A lysine on a loop of the large ribosomal subunit protein uL14 stands out at this site, with acidic residues and a tryptophan from the starting nanobody gathered around it. Nearby, the target's strands offer hydrophobic side chains among more lysines. All structures and binding effects here are computed, and experiments might show otherwise.

Target sequence: MIQMQTILNVADNSGAKKVMCIKVLGGTHHMIAHLGDVIVVSIKSSIPKGKVKKGEVCKALIIRTKCGVTRSDGSNIKFDSNDVVLLNKQGEPFGTRIFGSVPRELRVKKFSKIVSLAEEVL

Starting nanobody: QVQLQESGGGLVQPGGSLRLSCAASGFTIEEDTMNWVRQAPGEGREWVSSIISWVDIIYYADSVKGRFTIARDNVKNTLYLLMDSLKSDDTAVYYCARSEGKPRVGSLDYDSWGQGTQVTVSS

This is the structural model for those sequences.
Amino acid sequence: MIQMQTILNVADNSGAKKVMCIKVLGGTHHMIAHLGDVIVVSIKSSIPKGKVKKGEVCKALIIRTKCGVTRSDGSNIKFDSNDVVLLNKQGEPFGTRIFGSVPRELRVKKFSKIVSLAEEVL
Amino acid sequence: QVQLQESGGGLVQPGGSLRLSCAASGFTIEEDTMNWVRQAPGEGREWVSSIISWVDIIYYADSVKGRFTIARDNVKNTLYLLMDSLKSDDTAVYYCARSEGKPRVGSLDYDSWGQGTQVTVSS
């Protein structure tokens, strides 16, 4: 379950390692974010000389969750961690690569560019 | 070509109110992060408030929380700071400043600065 103060791993080569959710987008009563949602995060750790620095605020796309996603056939795709890709204010990724797999559900919604950067699509 | 011009400063009694304005040109304030910073005489700059316009998140320094309100008018491309319950230690030059990229809340590392407007709180 992803909400304010949830710590998430970064799955791109932007330089960030961990982020914290500081806002769930989508209106006044949006409290919980799901796979495929865009959230606002604060960077909690990063490598030196990366594209982003500790303390910076940006958008992030949730690409993997422990809760997972239920598909139309009733199956559920779950992951070992909650992972994001960092986005600029225009919604484009800071990184050029996404590590690990992404669910194909991201392709159906305006995130096909993100899916194209992934190593594997489930 | 980015310009920020503050106005609305002045002399006010303790407990009084002021509204500062920062007219922006050369960019659209709703696409960036806008900040208020103040500098008391003989002291360093102190972050006051920020609005991250592109996600509509607002922050305040603990020293002004509950007394100051940051606001904007996207039609006029103008940032505001509504200051209530003013105290003598609020006396400072107030600057507006712009962060165009990935803002760090509370940082003083901004891309553009205004020239400042003086606020004086004295009895």
């Amino acid at each position: 379950m992803i909400q304010m103060q949830t710590i998430l791993n970064v799955a791109d080569n932007s330089g960030a390692k961990k982020v914290m959710c500081i806002k769930v987008l989508g209106g006044t009563h949006h409290m919980i974010a799901h796979l495929g949602d865009v959230i606002v995060v604060s960077i909690k750790s990063s490598i030196p000389k990366g594209k982003v620095k500790k303390g910076e605020v940006c958008k992030a796309l949730i690409i993997r969750t422990k809760c997972g996603v239920t598909r139309s056939d009733g199956s559920n795709i779950k992951f070992d961690s909650n992972d994001v890709v960092l986005l600029n204010k225009q919604g484009e990724p800071f990184g050029t690569r996404i590590f690990g797999s992404v669910p194909r559900e991201l392709r159906v919604k305006k995130f096909s560019k993100i899916v194209s950067l992934a190593e594997e699509v489930l | 070509q980015v310009q920020l011009q503050e106005s609305g400063g002045g002399l006010v009694q303790p407990g009084g109110s002021l509204r500062l304005s920062c007219a922006a040109s050369g960019f659209t304030i709703e696409e960036d992060t806008m900040n208020w910073v103040r500098q008391a005489p003989g002291e360093g700059r102190e972050w006051v408030s920020s609005i991250i316009s592109w996600v509509d998140i607002i922050y305040y320094a603990d020293s002004v929380k509950g007394r100051f309100t940051i606001a904007r008018d996207n039609v006029k491309n103008t940032l505001y700071l509504l200051m209530d319950s003013l105290k003598s230690d609020d006396t400072a030059v107030y600057y507006c400043a712009r962060s165009e990229g990935k803002p760090r809340v509370g940082s003083l590392d901004y891309d553009s600065w205004g020239q400042g407007t003086q606020v004086t709180v004295s009895s």

Numbering runs sequentially along each chain, not by an antibody scheme. That loop lysine is the target's Lys89. Every edit is made to the nanobody, and each mutant is built from and compared with the current lead, initially the starting design.

What happens on changing glutamate 31 to tyrosine?

Prediction: Binding is reduced. Glu31, in CDR1, hydrogen-bonds through its backbone to target Lys89. The mutant cannot be placed reliably on the target, so contacts give no explanation. The starting design stays.

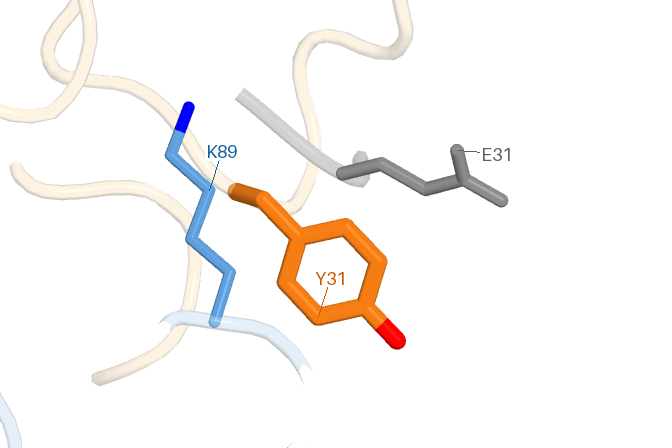
Glutamate 31 to tyrosine beside target Lys89, with the old side chain gray, the new one orange and the target blue. Dashes in these pictures mark polar contacts in a single prediction; the text counts only contacts that most of the models share.

What about aspartate 32 to tryptophan with valine 105 to serine?

Prediction: This is a poorer predicted binder, and both edits are dropped. Asp32 forms a salt bridge with target Lys89, while Val105 has no lasting contact. Losing the charge pair is a plausible cost, but the mutant's position is uncertain and neither edit is isolated.

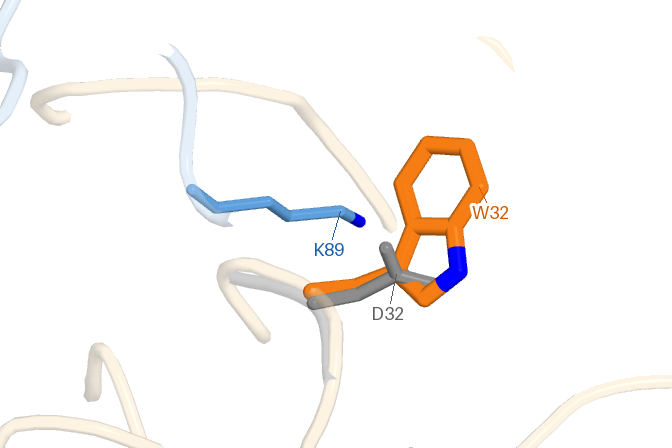
Aspartate 32 to tryptophan near target Lys89, overlaid on the earlier design's pose.

How does lysine 102 to glutamine fare?

Prediction: Binding is improved, and this mutant becomes the current lead. In CDR3, Lys102 hydrogen-bonds to the target's Lys51 backbone and rests against Val52, Glu56 and Phe94. Glutamine keeps only the packing with Glu56 and Phe94, so the gain may come from removing a positive charge near a lysine-rich surface.

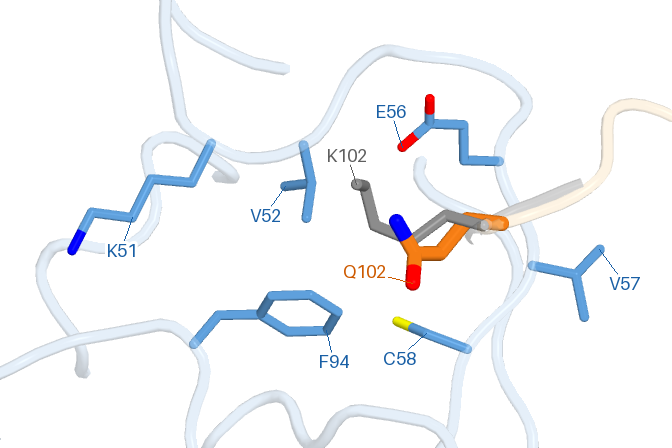
Lysine 102 to glutamine among target Lys51, Val52, Glu56 and Phe94.

What comes of aspartate 32 to threonine, aspartate 56 to glutamate and glutamine 102 to tyrosine?

Prediction: Together they reduce predicted binding, so none is kept. The binder's new Glu56 adds a salt bridge to target Lys23, and Tyr102 reaches on to target Asn88 and Lys89, hydrogen-bonding to the latter's backbone. Thr32, however, gives up the salt bridge with Lys89, which may outweigh those gains.

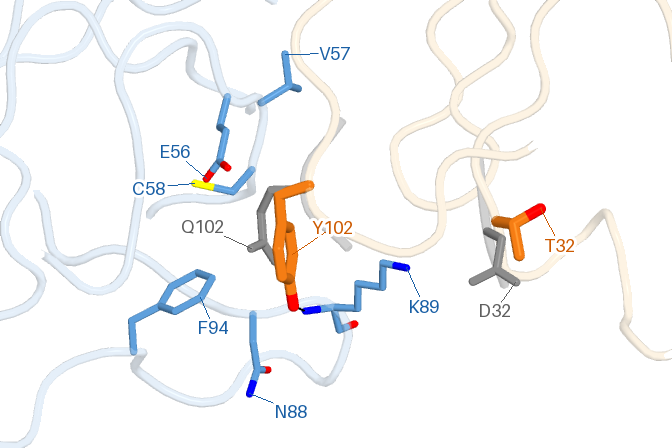
Glutamine 102 to tyrosine and aspartate 32 to threonine, with target Glu56, Asn88, Lys89 and Phe94.

And valine 55 to alanine, isoleucine 57 to leucine and glutamate 100 to aspartate?

Prediction: The mutant is a better predicted binder, and all three edits carry forward. Asp100 keeps a backbone hydrogen bond to target Lys89 and adds a salt bridge to it. In CDR2, Ala55 loses touch with target Lys59 and Leu57 with target Val40, while Trp54 gains contact with target Val57. The new charge pair is a plausible cause, though the edits' effects cannot be separated.

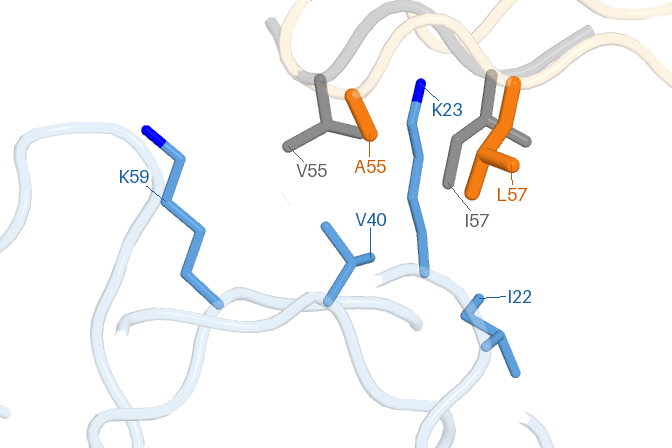
Valine 55 to alanine and isoleucine 57 to leucine, with target Ile22, Lys23, Val40 and Lys59.

What follows from glutamate 31 to threonine, aspartate 32 to proline and leucine 57 to threonine?

Prediction: Binding is greatly reduced, and the current lead stands. No dependable bound arrangement emerges. The edits remove the acid that pairs with target Lys89 and shorten the side chain lying against target Ile22 and Lys23, and either could matter. Proline may also distort CDR1.

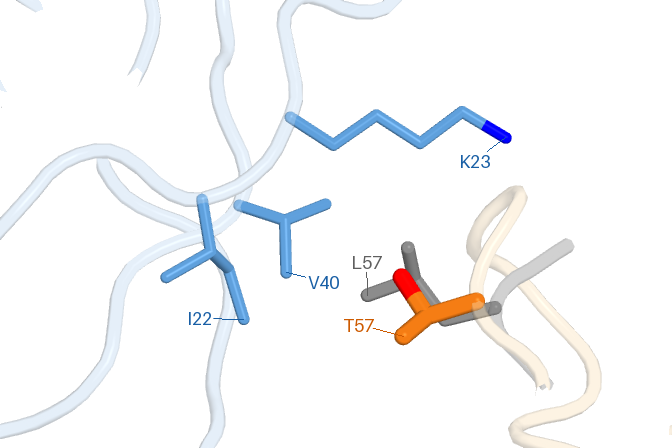
Leucine 57 to threonine near target Ile22, Lys23 and Val40, overlaid on the earlier design's pose.

How about glutamate 31 to tyrosine, leucine 57 to glutamate and proline 103 to methionine?

Prediction: This much poorer predicted binder is set aside. Its placement is also unresolved. Tyr31 has already been unfavorable alone, Glu57 would put a charge against the target's hydrophobic Ile22, and Met103 might loosen the backbone that hydrogen-bonds to target Val57.

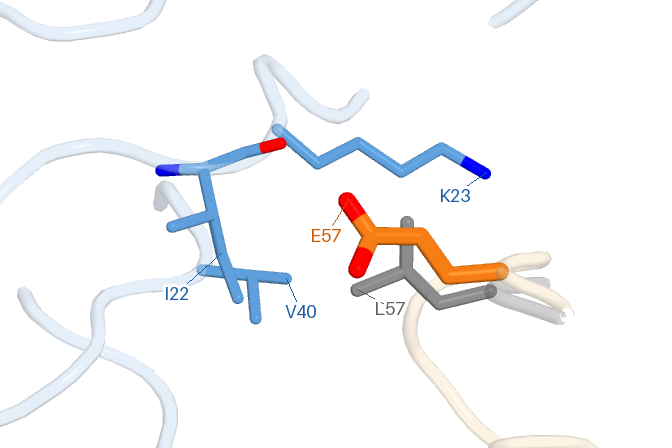
Leucine 57 to glutamate near target Ile22, Lys23 and Val40, overlaid on the earlier design's pose.

What do threonine 33 to alanine and valine 105 to isoleucine do?

Prediction: They improve predicted binding and join the current lead. Neither position touches the target consistently, before or after, so contacts do not explain the gain. An effect on loop shape is possible.

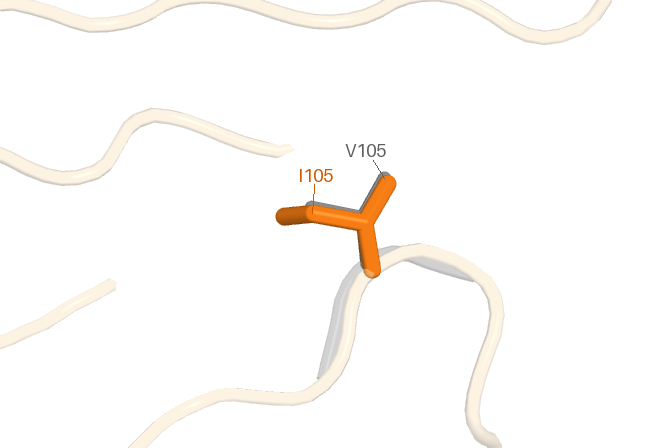
Valine 105 to isoleucine, with no target residue near enough to draw.

What is the effect of glutamate 31 to aspartate?

Prediction: Binding is essentially unchanged, and Glu31 stays. The hydrogen bond to target Lys89 comes from the backbone and survives with the shorter side chain, which also keeps the negative charge.

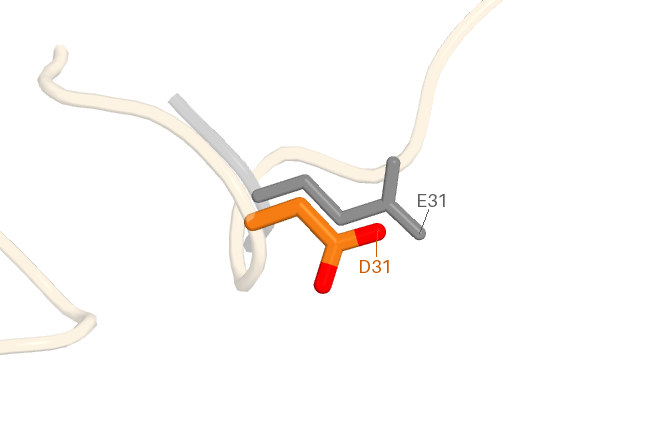
Glutamate 31 to aspartate, with no target residue near enough to draw.

How do serine 53 to glycine and serine 99 to asparagine fare?

Prediction: The pair makes a better predicted binder and is carried forward. Neither position has a stable target contact in either form, and Glu31 loses its backbone hydrogen bond to target Lys89. That bond therefore seems dispensable, but the improvement is unexplained.

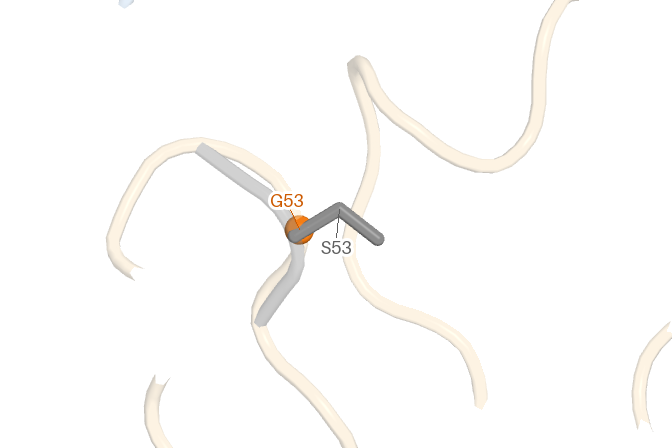
Serine 53 to glycine, with no target residue near enough to draw.

What about proline 103 to leucine with arginine 104 to glutamine?

Prediction: Binding is reduced, so neither is adopted. Leu103 keeps the backbone hydrogen bond with target Val57. Arg104 lies against the target's Gly55 and Glu56, close to the like charge of Lys53. Gln104 removes that charge and hydrogen-bonds to the target's Lys54 backbone, but no longer touches Glu56. Binder Glu31 regains its bond to Lys89. Lost packing or lost proline rigidity may outweigh the added bonds.

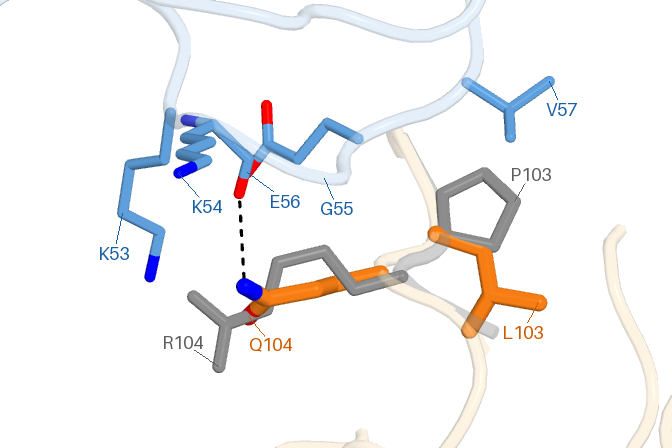
Arginine 104 to glutamine and proline 103 to leucine, along target Lys53 through Val57.

And isoleucine 52 to valine with tyrosine 59 to tryptophan?

Prediction: Binding is about the same, and the current lead is retained. Val52 loses contact with target Val57, which Pro103 now leans against, while Trp59 settles onto target Ile22 where tyrosine only grazes it. The loss and gains may cancel.

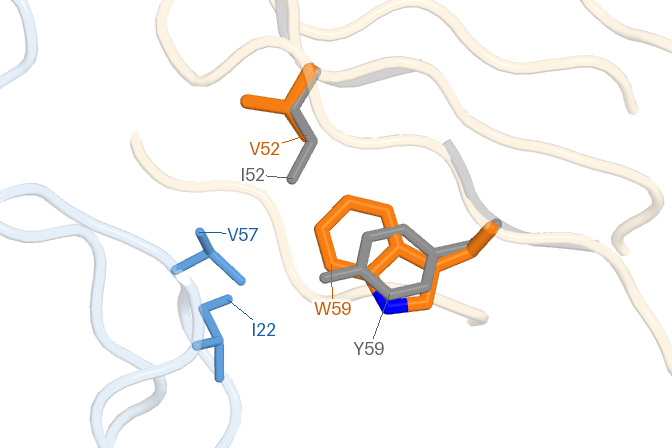
Tyrosine 59 to tryptophan and isoleucine 52 to valine, with target Ile22 and Val57.

What does proline 103 to leucine do alone?

Prediction: It sharply reduces predicted binding, and proline stays. The backbone hydrogen bond with target Val57 persists, so contacts do not account for the drop. Proline's ring restricts the backbone and may hold CDR3 ready to pair with the target strand. The milder loss alongside Gln104 suggests that glutamine partly compensates in that setting.

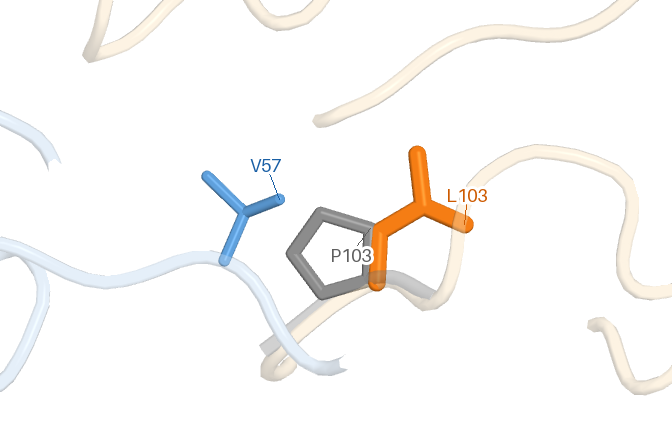
Proline 103 to leucine beside target Val57.

What comes of aspartate 56 to tryptophan with proline 103 to phenylalanine?

Prediction: The result is a far poorer predicted binder and is discarded. Both positions keep their backbone hydrogen bonds, and Trp56 adds packing against target Lys23 and Leu25. Gln102 gains hydrogen bonds to target Glu56 and the Lys51 backbone, and Ile105 reaches target Val57. However, Ile52 leaves Val57, and Ala55 loses its backbone bond to Lys23. Losing proline may again be costly, though tryptophan could contribute.

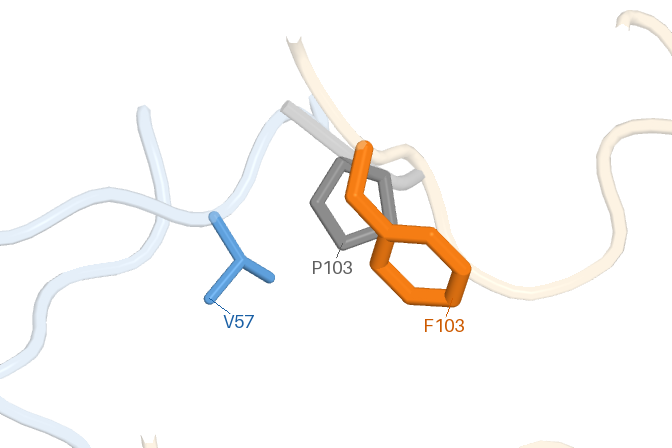
Proline 103 to phenylalanine beside target Val57.

How does glutamate 31 to methionine with arginine 104 to glutamate turn out?

Prediction: Binding is reduced, and both edits are left behind. Position 31 only brushes target Lys89 either way. Glu104 removes the like charge near target Lys53 and still touches Gly55, but loses contact with target Glu56. As with glutamine, that packing may be worth more than the relief from repulsion, although neither replacement is tested alone.

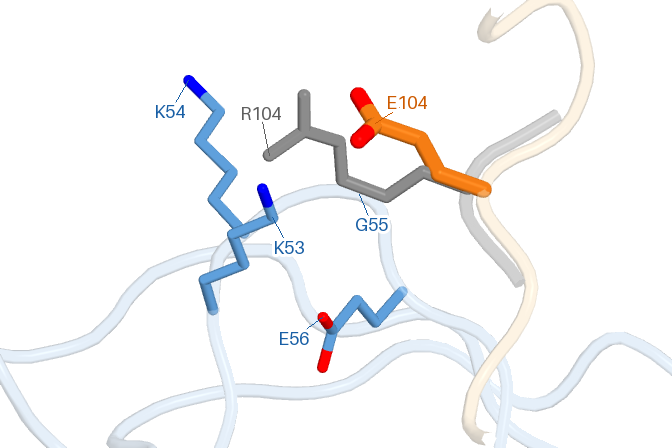
Arginine 104 to glutamate, with target Lys53, Lys54, Gly55 and Glu56.

What happens with isoleucine 52 to tyrosine?

Prediction: Binding is greatly reduced, so Ile52 remains. Both side chains contact target Val57, leaving the cause unclear. The larger ring with its polar hydroxyl may fit poorly in a space suited to a compact aliphatic residue.

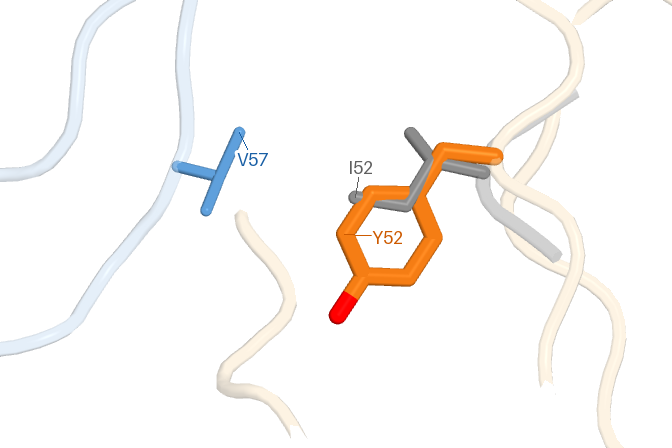
Isoleucine 52 to tyrosine beside target Val57.

The best design overall is the current lead, a far better predicted binder than the start, with a confidently modelled interface. It carries Ala33, Gly53, Ala55, Leu57, Asn99, Asp100, Gln102 and Ile105.

Final nanobody: QVQLQESGGGLVQPGGSLRLSCAASGFTIEEDAMNWVRQAPGEGREWVSSIIGWADLIYYADSVKGRFTIARDNVKNTLYLLMDSLKSDDTAVYYCARNDGQPRIGSLDYDSWGQGTQVTVSS

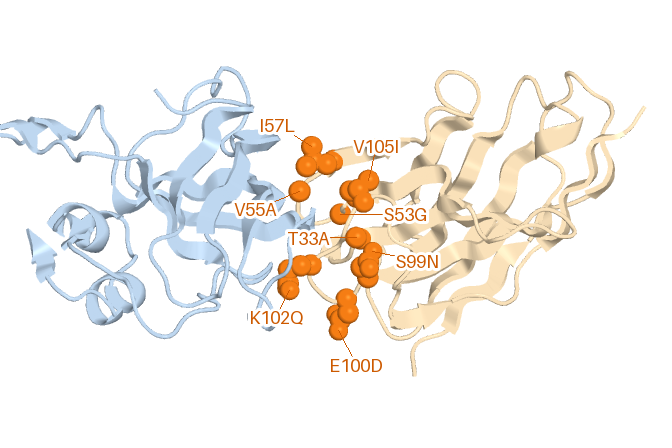
The whole final complex, with the target pale blue, the binder pale orange and side chains that differ from the start as orange spheres.

What does this target want from a binder?

The predictions favor acidic side chains at binder positions 32 and 100, paired with target Lys89. In CDR2, Trp54, never edited, spans the target's Val40, Val57, Cys58, Lys59 and Lys89. Around it the favored design has compact aliphatic residues: Ile52 on target Val57, Ala55 on target Val40, and Leu57 on target Ile22 and Lys23. The backbones of binder Ala55 and Asp56 hydrogen-bond to that same Lys23.

In CDR3, the predictions favor neutral glutamine over lysine at 102, proline at 103 for backbone pairing with target Val57 and, less certainly, arginine at 104 against target Gly55 and Glu56. Positions without direct contacts also deserve attention, since paired edits there improve predicted binding. The predictions disfavor tyrosine at 31 or 52, larger hydrophobic replacements for Pro103, and combinations that remove Asp32 or make binder position 57 polar. Extra contacts alone are no assurance of better predicted binding.